# Tuning a minibinder against ferredoxin

The starting design is a 93-residue helical minibinder that rests on a loop-rich surface of ferredoxin from Veronia nyctiphanis. Every structure here, and every gain, loss or neutral effect, is computed rather than measured.

Target sequence: MFTVHLMPSDEQFMVSEHQTILAAALEAGVRFPNRCQIGACATCLCQMIEGEVQYRLDPVMTAEEKAQGWVFTCQAYPKTDLVLQLD

Starting binder: PTIDDLKSEEYIDEYLTEEEKRLVKAEPDEEDRKLMIARLIIYRAGQSKDKRIRRMGRRIRREFLRELRRWFKREGYSPRFIRRQIKNIERIL

Modelled complex:
């Protein structure tokens, strides 16, 4: 289990390495932007401040965008505790 | 073309990889399929050397962003959140 810390709200929730960040947020009752939940619409996009994620299906992003911390939370699984920016 | 036009096999075959085609064809919701196709085409059309194709991509991009803004508003997100989230989405298109 890993912890996700949301900035600036300071909300936190737990996520397992076997579920997406979005799925864990919704299960915890944390409001999180989502529509398609399949990586299509990008409504779930967040910027990761700290941590690492992995994808089972690579999103349409450049290596530079991934390095800048952009995360599709509906497709991303945690590898560490995470700090995410979601205004 | 509009986002509705993009589900034709011509656009799918021209712009999507085999893996992307499988994902798109596996999605049962028609509206989500259209958004998936649109996003992929925006990405690839923007890198084309053909300015006709780049122009198509820019039109679809505008329609895509307009649809997302309307959707966020219907879901009750604040104008400030919508502005910031749309700006973030624009950075990866």
């Amino acid at each position: 289990m890993f912890t996700v810390h949301l900035m600036p709200s300071d909300e936190q929730f737990m996520v397992s390495e076997h579920q997406t960040i979005l799925a864990a947020a919704l299960e915890a009752g944390v409001r999180f932007p989502n529509r398609c939940q399949i990586g299509a619409c990008a409504t779930c996009l967040c910027q990761m401040i700290e941590g690492e994620v992995q994808y089972r299906l690579d999103p349409v992003m450049t290596a530079e965008e991934k390095a800048q911390g952009w995360v599709f939370t509906c497709q991303a699984y945690p590898k560490t505790d995470l700090v995410l920016q979601l205004d | 073309p509009t986002i509705d036009d993009l589900k034709s096999e011509e656009y799918i075959d021209e712009y999507l990889t085999e893996e992307e085609k499988r994902l798109v064809k596996a999605e049962p919701d028609e509206e989500d399929r259209k958004l998936m196709i649109a996003r992929l085409i925006i990405y690839r059309a923007g890198q084309s050397k053909d300015k006709r194709i780049r122009r198509m991509g820019r039109r679809i991009r505008r329609e895509f962003l307009r649809e997302l803004r309307r959707w966020f508003k219907r879901e009750g997100y604040s104008p400030r959140f919508i502005r910031r989230q749309i700006k973030n989405i624009e950075r990866i298109l």

Binder helix 3 runs across target Cys36, Ile38, Ala40 and Val60. Helix 4 covers target Asn34, Arg35, Cys41 and Thr43, and the following loop meets target Arg31 and Pro33. Helix 5 reaches a hydrophobic patch formed by target Leu45, Trp70 and Phe72. All mutations are in the binder, and each trial starts from, and is compared with, the best design so far.

## Trial 1: Asp32→Asn

Asp32→Asn, in helix 3, is predicted to be advantageous and is kept. The aspartate lies against target Cys36, whereas the asparagine also reaches target Ile38, and binder Leu35 gains contact with target Cys41. A neutral amide of similar size may sit more comfortably than a charge against this largely nonpolar spot.

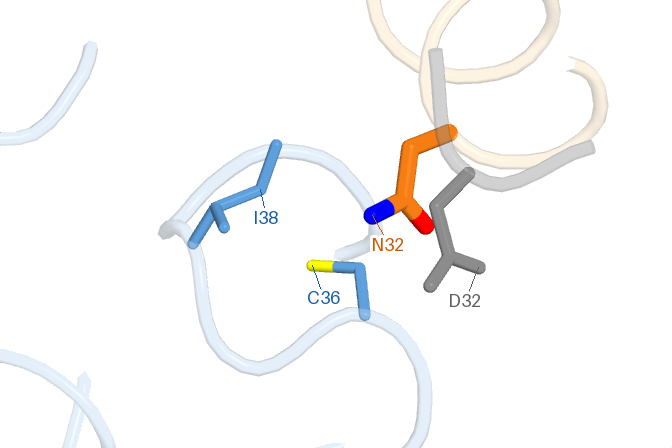
Asp32→Asn beside target Cys36 and Ile38, with the old side chain gray, the new one orange and target residues blue. Each close-up shows one of several predicted models, with close polar atoms joined by dashes; only those that persist from model to model count as bonds in the text.

## Trial 2: Arg39→Ile

With Arg39→Ile in helix 3, the design is expected to be a weaker binder, so arginine stays. Arginine hydrogen-bonds to the backbone of target Gly39, Ala40 and Val60. Isoleucine touches target Ala40 and Val60 but cannot make those bonds, which probably explains the decline. The salt bridge from binder Glu67 to target Arg35 also disappears.

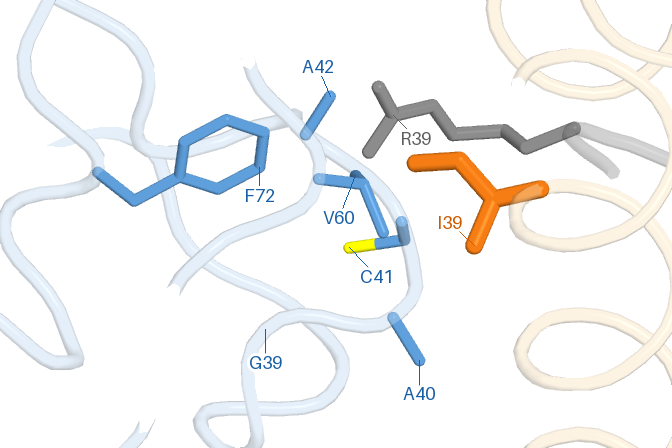
Arg39→Ile among target Gly39, Ala40, Val60 and Phe72.

## Trial 3: Trp71→Tyr

Trp71→Tyr, in helix 4, is predicted to be tolerated, with little change, and is not adopted. Both rings rest on target Asn34 and Arg35. Tyrosine gives up contact with target Thr43 and adds a hydrogen bond to the target Asn34 backbone, and these changes may roughly cancel.

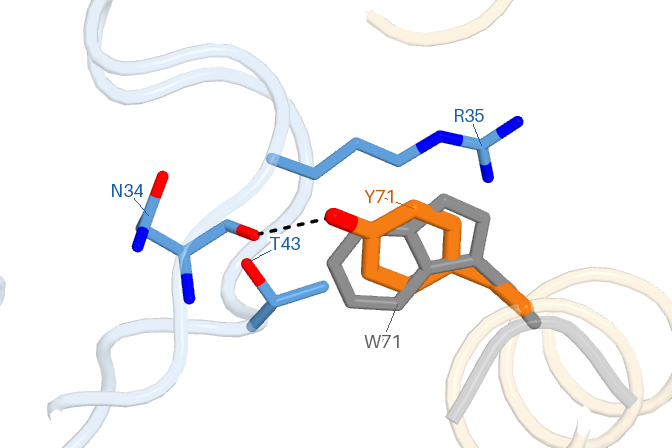
Trp71→Tyr with target Asn34, Arg35 and Thr43.

## Trial 4: Asn88→Leu

Asn88→Leu, in helix 5, is predicted to be severely damaging and is discarded. The asparagine lies against target Trp70. Leucine might seem a natural partner for that ring, but the variant cannot be placed reliably on the target, so there are no new contacts to explain the loss.

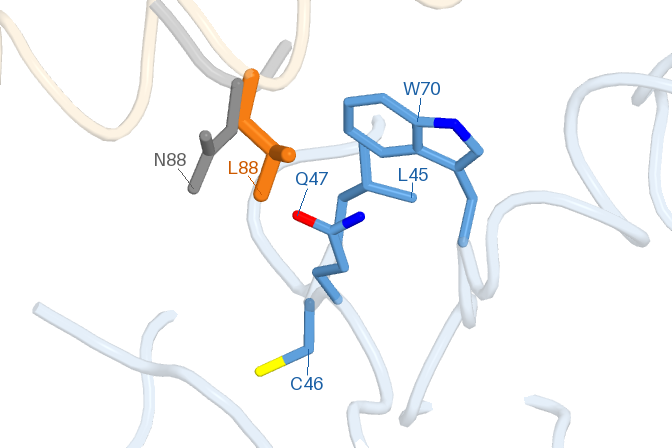
Asn88→Leu near target Leu45, Cys46, Gln47 and Trp70.

## Trial 5: Asn32→Gln/Glu67→Asn/Gly76→Ser

The Asn32→Gln/Glu67→Asn/Gly76→Ser variant is expected to be a weaker binder and is dropped. Binder Gln32 gains a hydrogen bond to the target Arg35 backbone but leaves target Ile38. In helix 4, Asn67 replaces the salt bridge to target Arg35 with a hydrogen bond, and in the following loop Ser76 loses glycine's faint contact with target Arg31. Losing the charge pair may matter, but no mutation can be singled out.

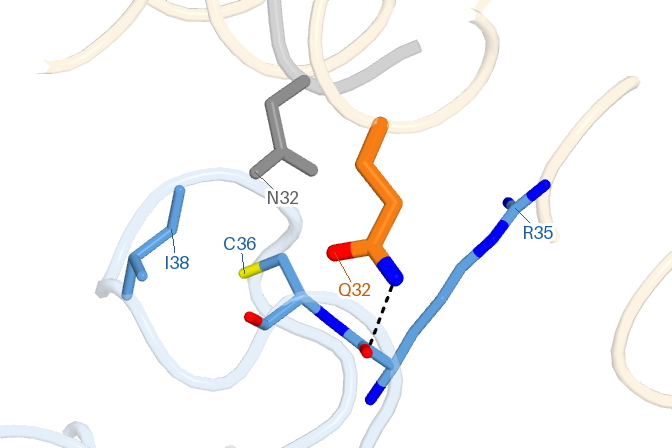
Asn32→Gln with target Arg35, Cys36 and Ile38.

## Trial 6: Ile92→Lys

Ile92→Lys, near the end of helix 5, is expected to give a much weaker binder and is rejected. Isoleucine nestles among target Leu45, Glu65, Trp70 and Phe72, while the lysine variant has no dependable modelled position. Burying a charge in this mostly hydrophobic patch is probably costly, even with a glutamate nearby.

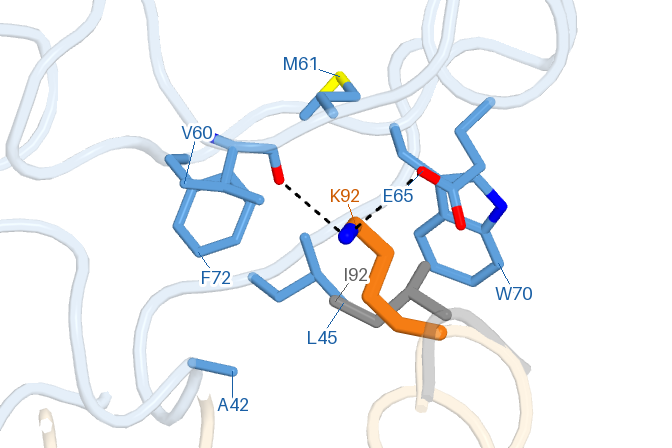
Ile92→Lys among target Leu45, Glu65, Trp70 and Phe72.

## Trial 7: Gln47→Arg

With Gln47→Arg in helix 3, the design is expected to be a stronger binder, and the mutation is carried forward. Glutamine makes no lasting contact, while arginine just grazes target Thr62 and Glu65. Attraction to that glutamate may help, though such light contact is a thin explanation. The gain comes despite binder Arg39 losing its hydrogen bond to target Gly39.

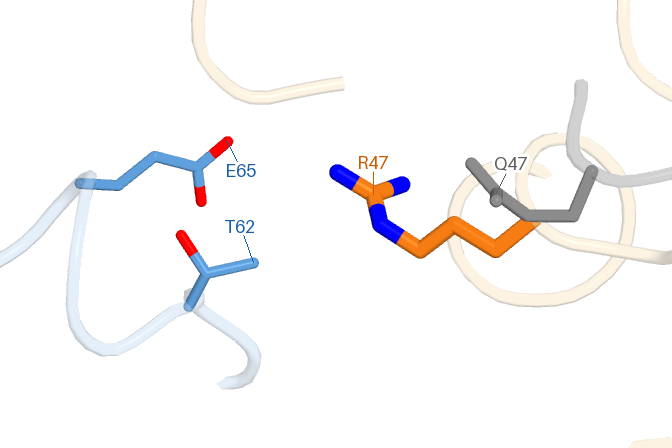
Gln47→Arg near target Thr62 and Glu65.

## Trial 8: Glu67→Tyr/Trp71→Tyr/Ile92→Arg

Together, Glu67→Tyr/Trp71→Tyr/Ile92→Arg are predicted to be highly damaging, and none is kept. Beforehand, binder Glu67 and Trp71 meet target Arg35 and binder Ile92 occupies the hydrophobic patch. Afterwards, no trustworthy arrangement of the complex emerges. Tyr71 alone is tolerated, and the lysine result makes a charge at 92 suspect, but this trial does not isolate it.

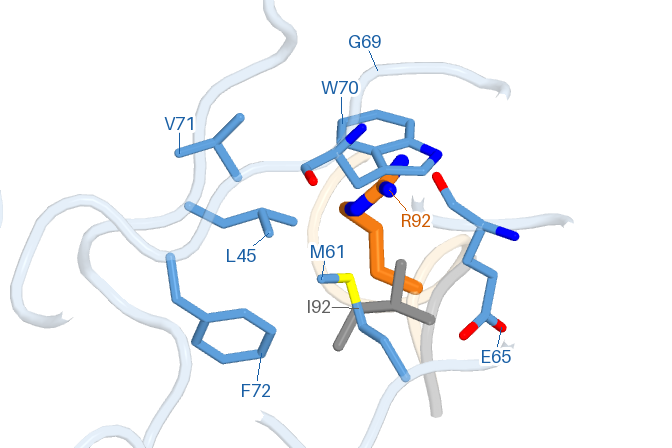
Ile92→Arg, with the variant laid onto the earlier design's pose, near target Leu45, Glu65, Trp70 and Phe72.

## Trial 9: Glu27→Ile/Asn32→Val/Tyr77→Glu

Glu27→Ile/Asn32→Val/Tyr77→Glu is predicted to be damaging and is set aside. Binder loop residue 27 still touches target Ile38, and binder Val32 meets target Cys36 and Ile38. Binder Glu77 forms a salt bridge with target Arg31 but gives up tyrosine's packing against target Arg31 and Pro33. The ring may be worth more than the charge pair, although the other mutations could contribute.

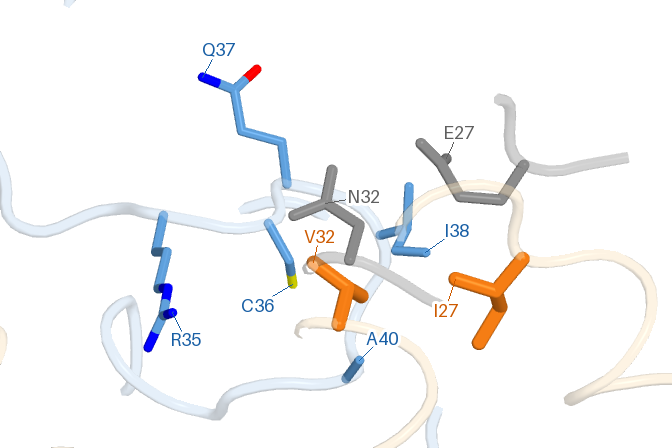
Asn32→Val and Glu27→Ile around target Cys36, Gln37 and Ile38.

## Trial 10: Tyr43→Arg

Tyr43→Arg, in helix 3, is expected to give a much stronger binder, which becomes the best design so far. Arginine preserves tyrosine's contact with target Val60 and adds a salt bridge to target Glu65. Its long stem and charged tip seem well matched to a nonpolar residue lying near an acidic one. Binder Arg39 and Leu68 also gain packing against target Val60 and Thr43, respectively.

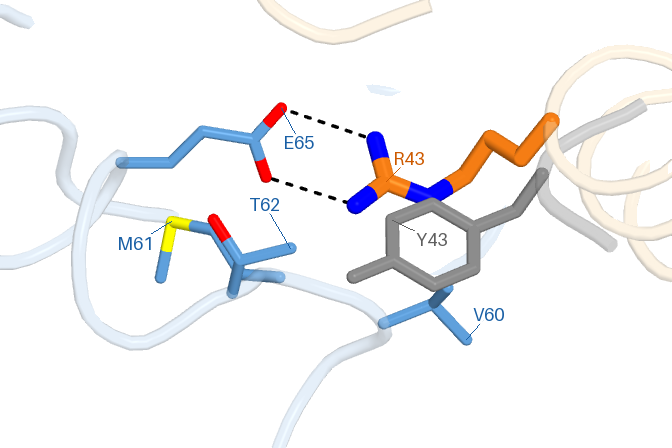
Tyr43→Arg with target Val60, Met61, Thr62 and Glu65.

## Trial 11: Ile92→Asn

Ile92→Asn is predicted to be damaging, so isoleucine remains. Asparagine still meets target Leu45 and Trp70 but no longer target Glu65, and neighbouring binder Arg91 comes away from target Trp70. A polar amide probably covers this patch less well than a branched hydrocarbon.

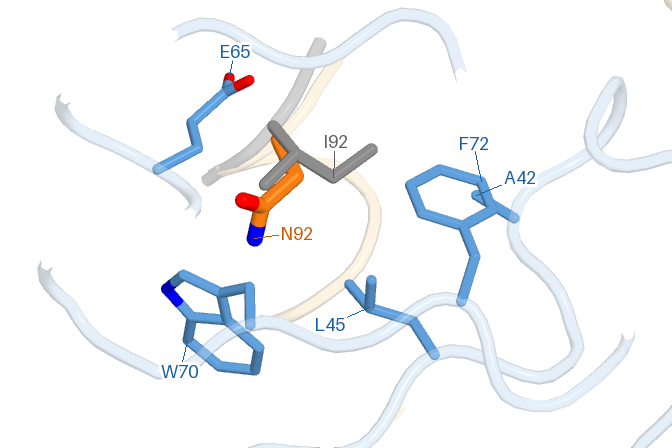
Ile92→Asn among target Leu45, Glu65, Trp70 and Phe72.

## Trial 12: Arg43→Gly

The Arg43→Gly variant is expected to be a weaker binder and is not retained. Without a side chain, this position loses both the packing against target Val60 and the salt bridge to target Glu65, supporting the idea that those contacts are useful. Glycine may also destabilize helix 3.

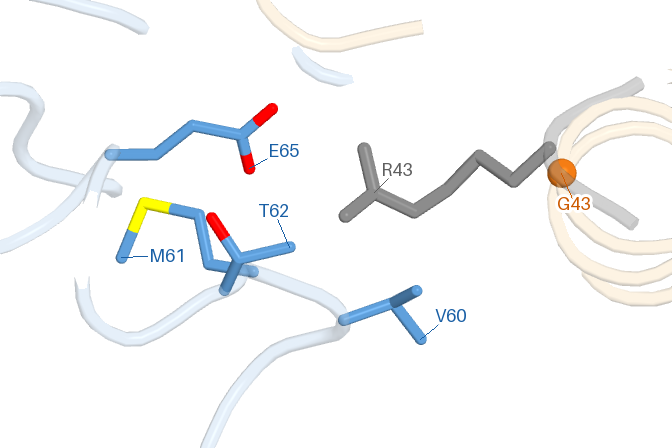
Arg43→Gly with target Val60, Met61, Thr62 and Glu65.

## Trial 13: Glu14→Arg/Tyr15→Phe/Ile92→Asn

Glu14→Arg/Tyr15→Phe/Ile92→Asn is predicted to be severely damaging and is discarded. Binder positions 14 and 15, in helix 1, make no consistent target contact before or after. Binder Asn92 keeps isoleucine's partners, while binder Arg91 again loses target Trp70. The drop exceeds that for Asn92 alone, suggesting a further cost from helix 1 that the contacts do not explain.

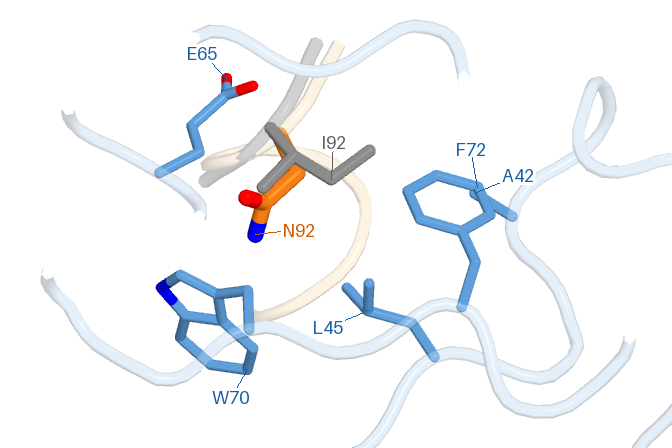
Ile92→Asn beside target Ala42, Leu45, Glu65, Trp70 and Phe72.

## Trial 14: Arg91→Ile

In helix 5, Arg91→Ile is predicted to be tolerated without clear benefit, so arginine stays. Either side chain leans on target Trp70, which suggests that this contact relies more on nonpolar surface than on charge.

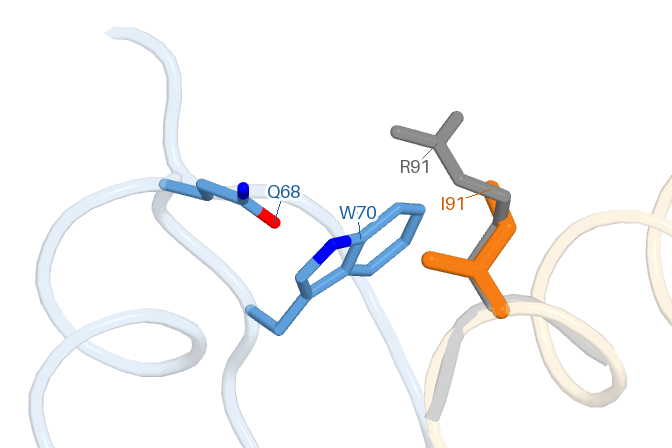
Arg91→Ile near target Gln68 and Trp70.

## Trial 15: Phe64→Tyr/Tyr77→Trp/Ile86→Leu

With Phe64→Tyr/Tyr77→Trp/Ile86→Leu, the design is expected to be a stronger binder, and all three are kept. In helix 4, Phe64 rests against target Cys41, whereas tyrosine, with its added hydroxyl, hydrogen-bonds to that residue's backbone. The larger ring of binder Trp77 retains target Arg31 and Pro33 and adds target Phe32. Position 86, in helix 5, remains out of steady contact. Either aromatic change could plausibly help, but the credit cannot be divided among the three.

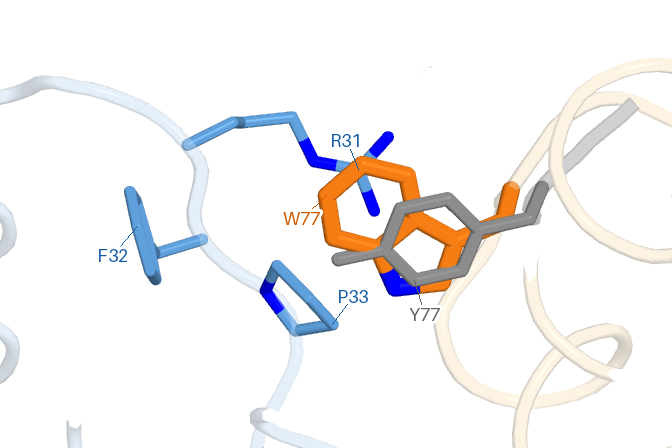
Tyr77→Trp with target Arg31, Phe32 and Pro33.

## Trial 16: Glu27→Asp

Glu27→Asp, in the loop before helix 3, is predicted to be damaging, and glutamate is retained. The side chain shortens but keeps its charge and still touches target Ile38, so the contacts do not account for the decline.

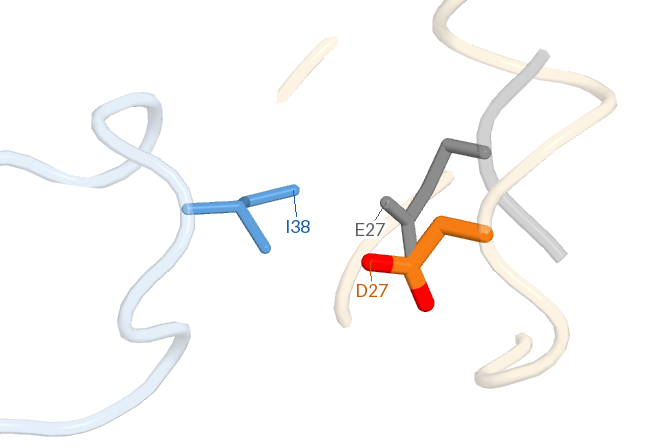
Glu27→Asp beside target Ile38.

## Trial 17: Glu30→Pro/Glu90→Asp/Ile92→Asn

The Glu30→Pro/Glu90→Asp/Ile92→Asn variant is expected to be a weaker binder and is dropped. Binder positions 30 and 90, in helices 3 and 5, have no stable target partners in either form. Binder Asn92 loses target Glu65 and Phe72, and binder Arg91 loses target Trp70. This resembles the effect of Asn92 alone, though proline and aspartate could also affect their helices.

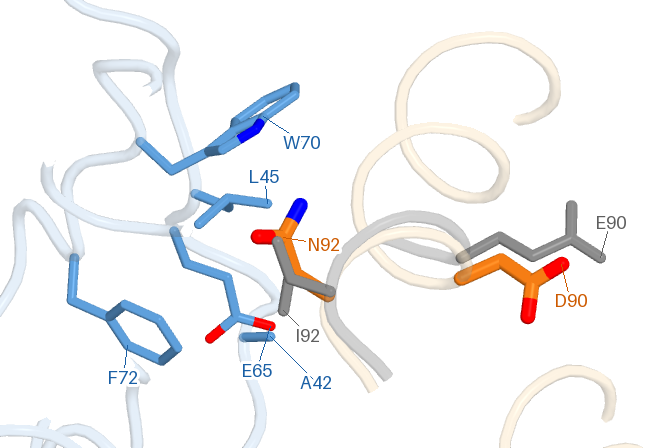
Ile92→Asn and Glu90→Asp with target Leu45, Glu65, Trp70 and Phe72.

## The resulting design

The best design overall carries Asp32→Asn/Tyr43→Arg/Gln47→Arg/Phe64→Tyr/Tyr77→Trp/Ile86→Leu. It is expected to be a much stronger binder than the starting design, and its interface is modelled with confidence.

Final binder: PTIDDLKSEEYIDEYLTEEEKRLVKAEPDEENRKLMIARLIIRRAGRSKDKRIRRMGRRIRREYLRELRRWFKREGWSPRFIRRQLKNIERIL

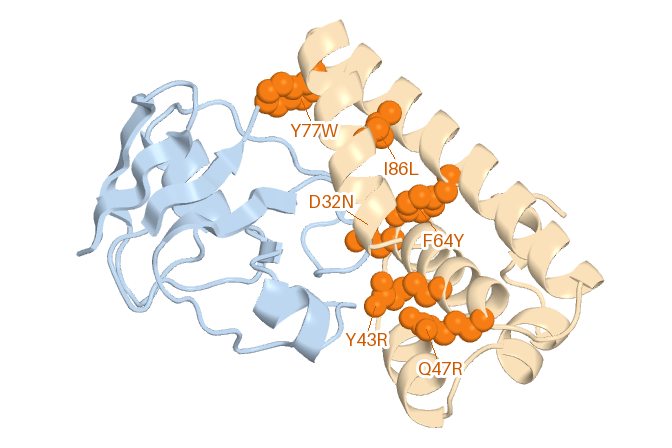
The whole final complex, with the target pale blue, the binder pale orange and side chains that differ from the start as orange spheres.

## What this target wants from a binder

Along binder helix 3, the predictions favor arginine at 39 to hydrogen-bond with the target backbone, at 43 to pair with target Glu65, and at 47 nearby. They prefer neutral asparagine to aspartate at binder position 32, beside target Cys36. In helix 5, they favor hydrophobic Ile92 against target Leu45, Trp70 and Phe72. Binder Tyr64, bonding to the target Cys41 backbone, and Trp77, covering target Arg31 to Pro33, are favored as a group with binder Leu86.

Binder positions 71 and 91 have some latitude, accepting tyrosine and isoleucine respectively. The predictions argue most strongly against lysine at 92 and leucine at 88, and also against asparagine at 92, isoleucine at 39, glycine at 43 and aspartate at 27.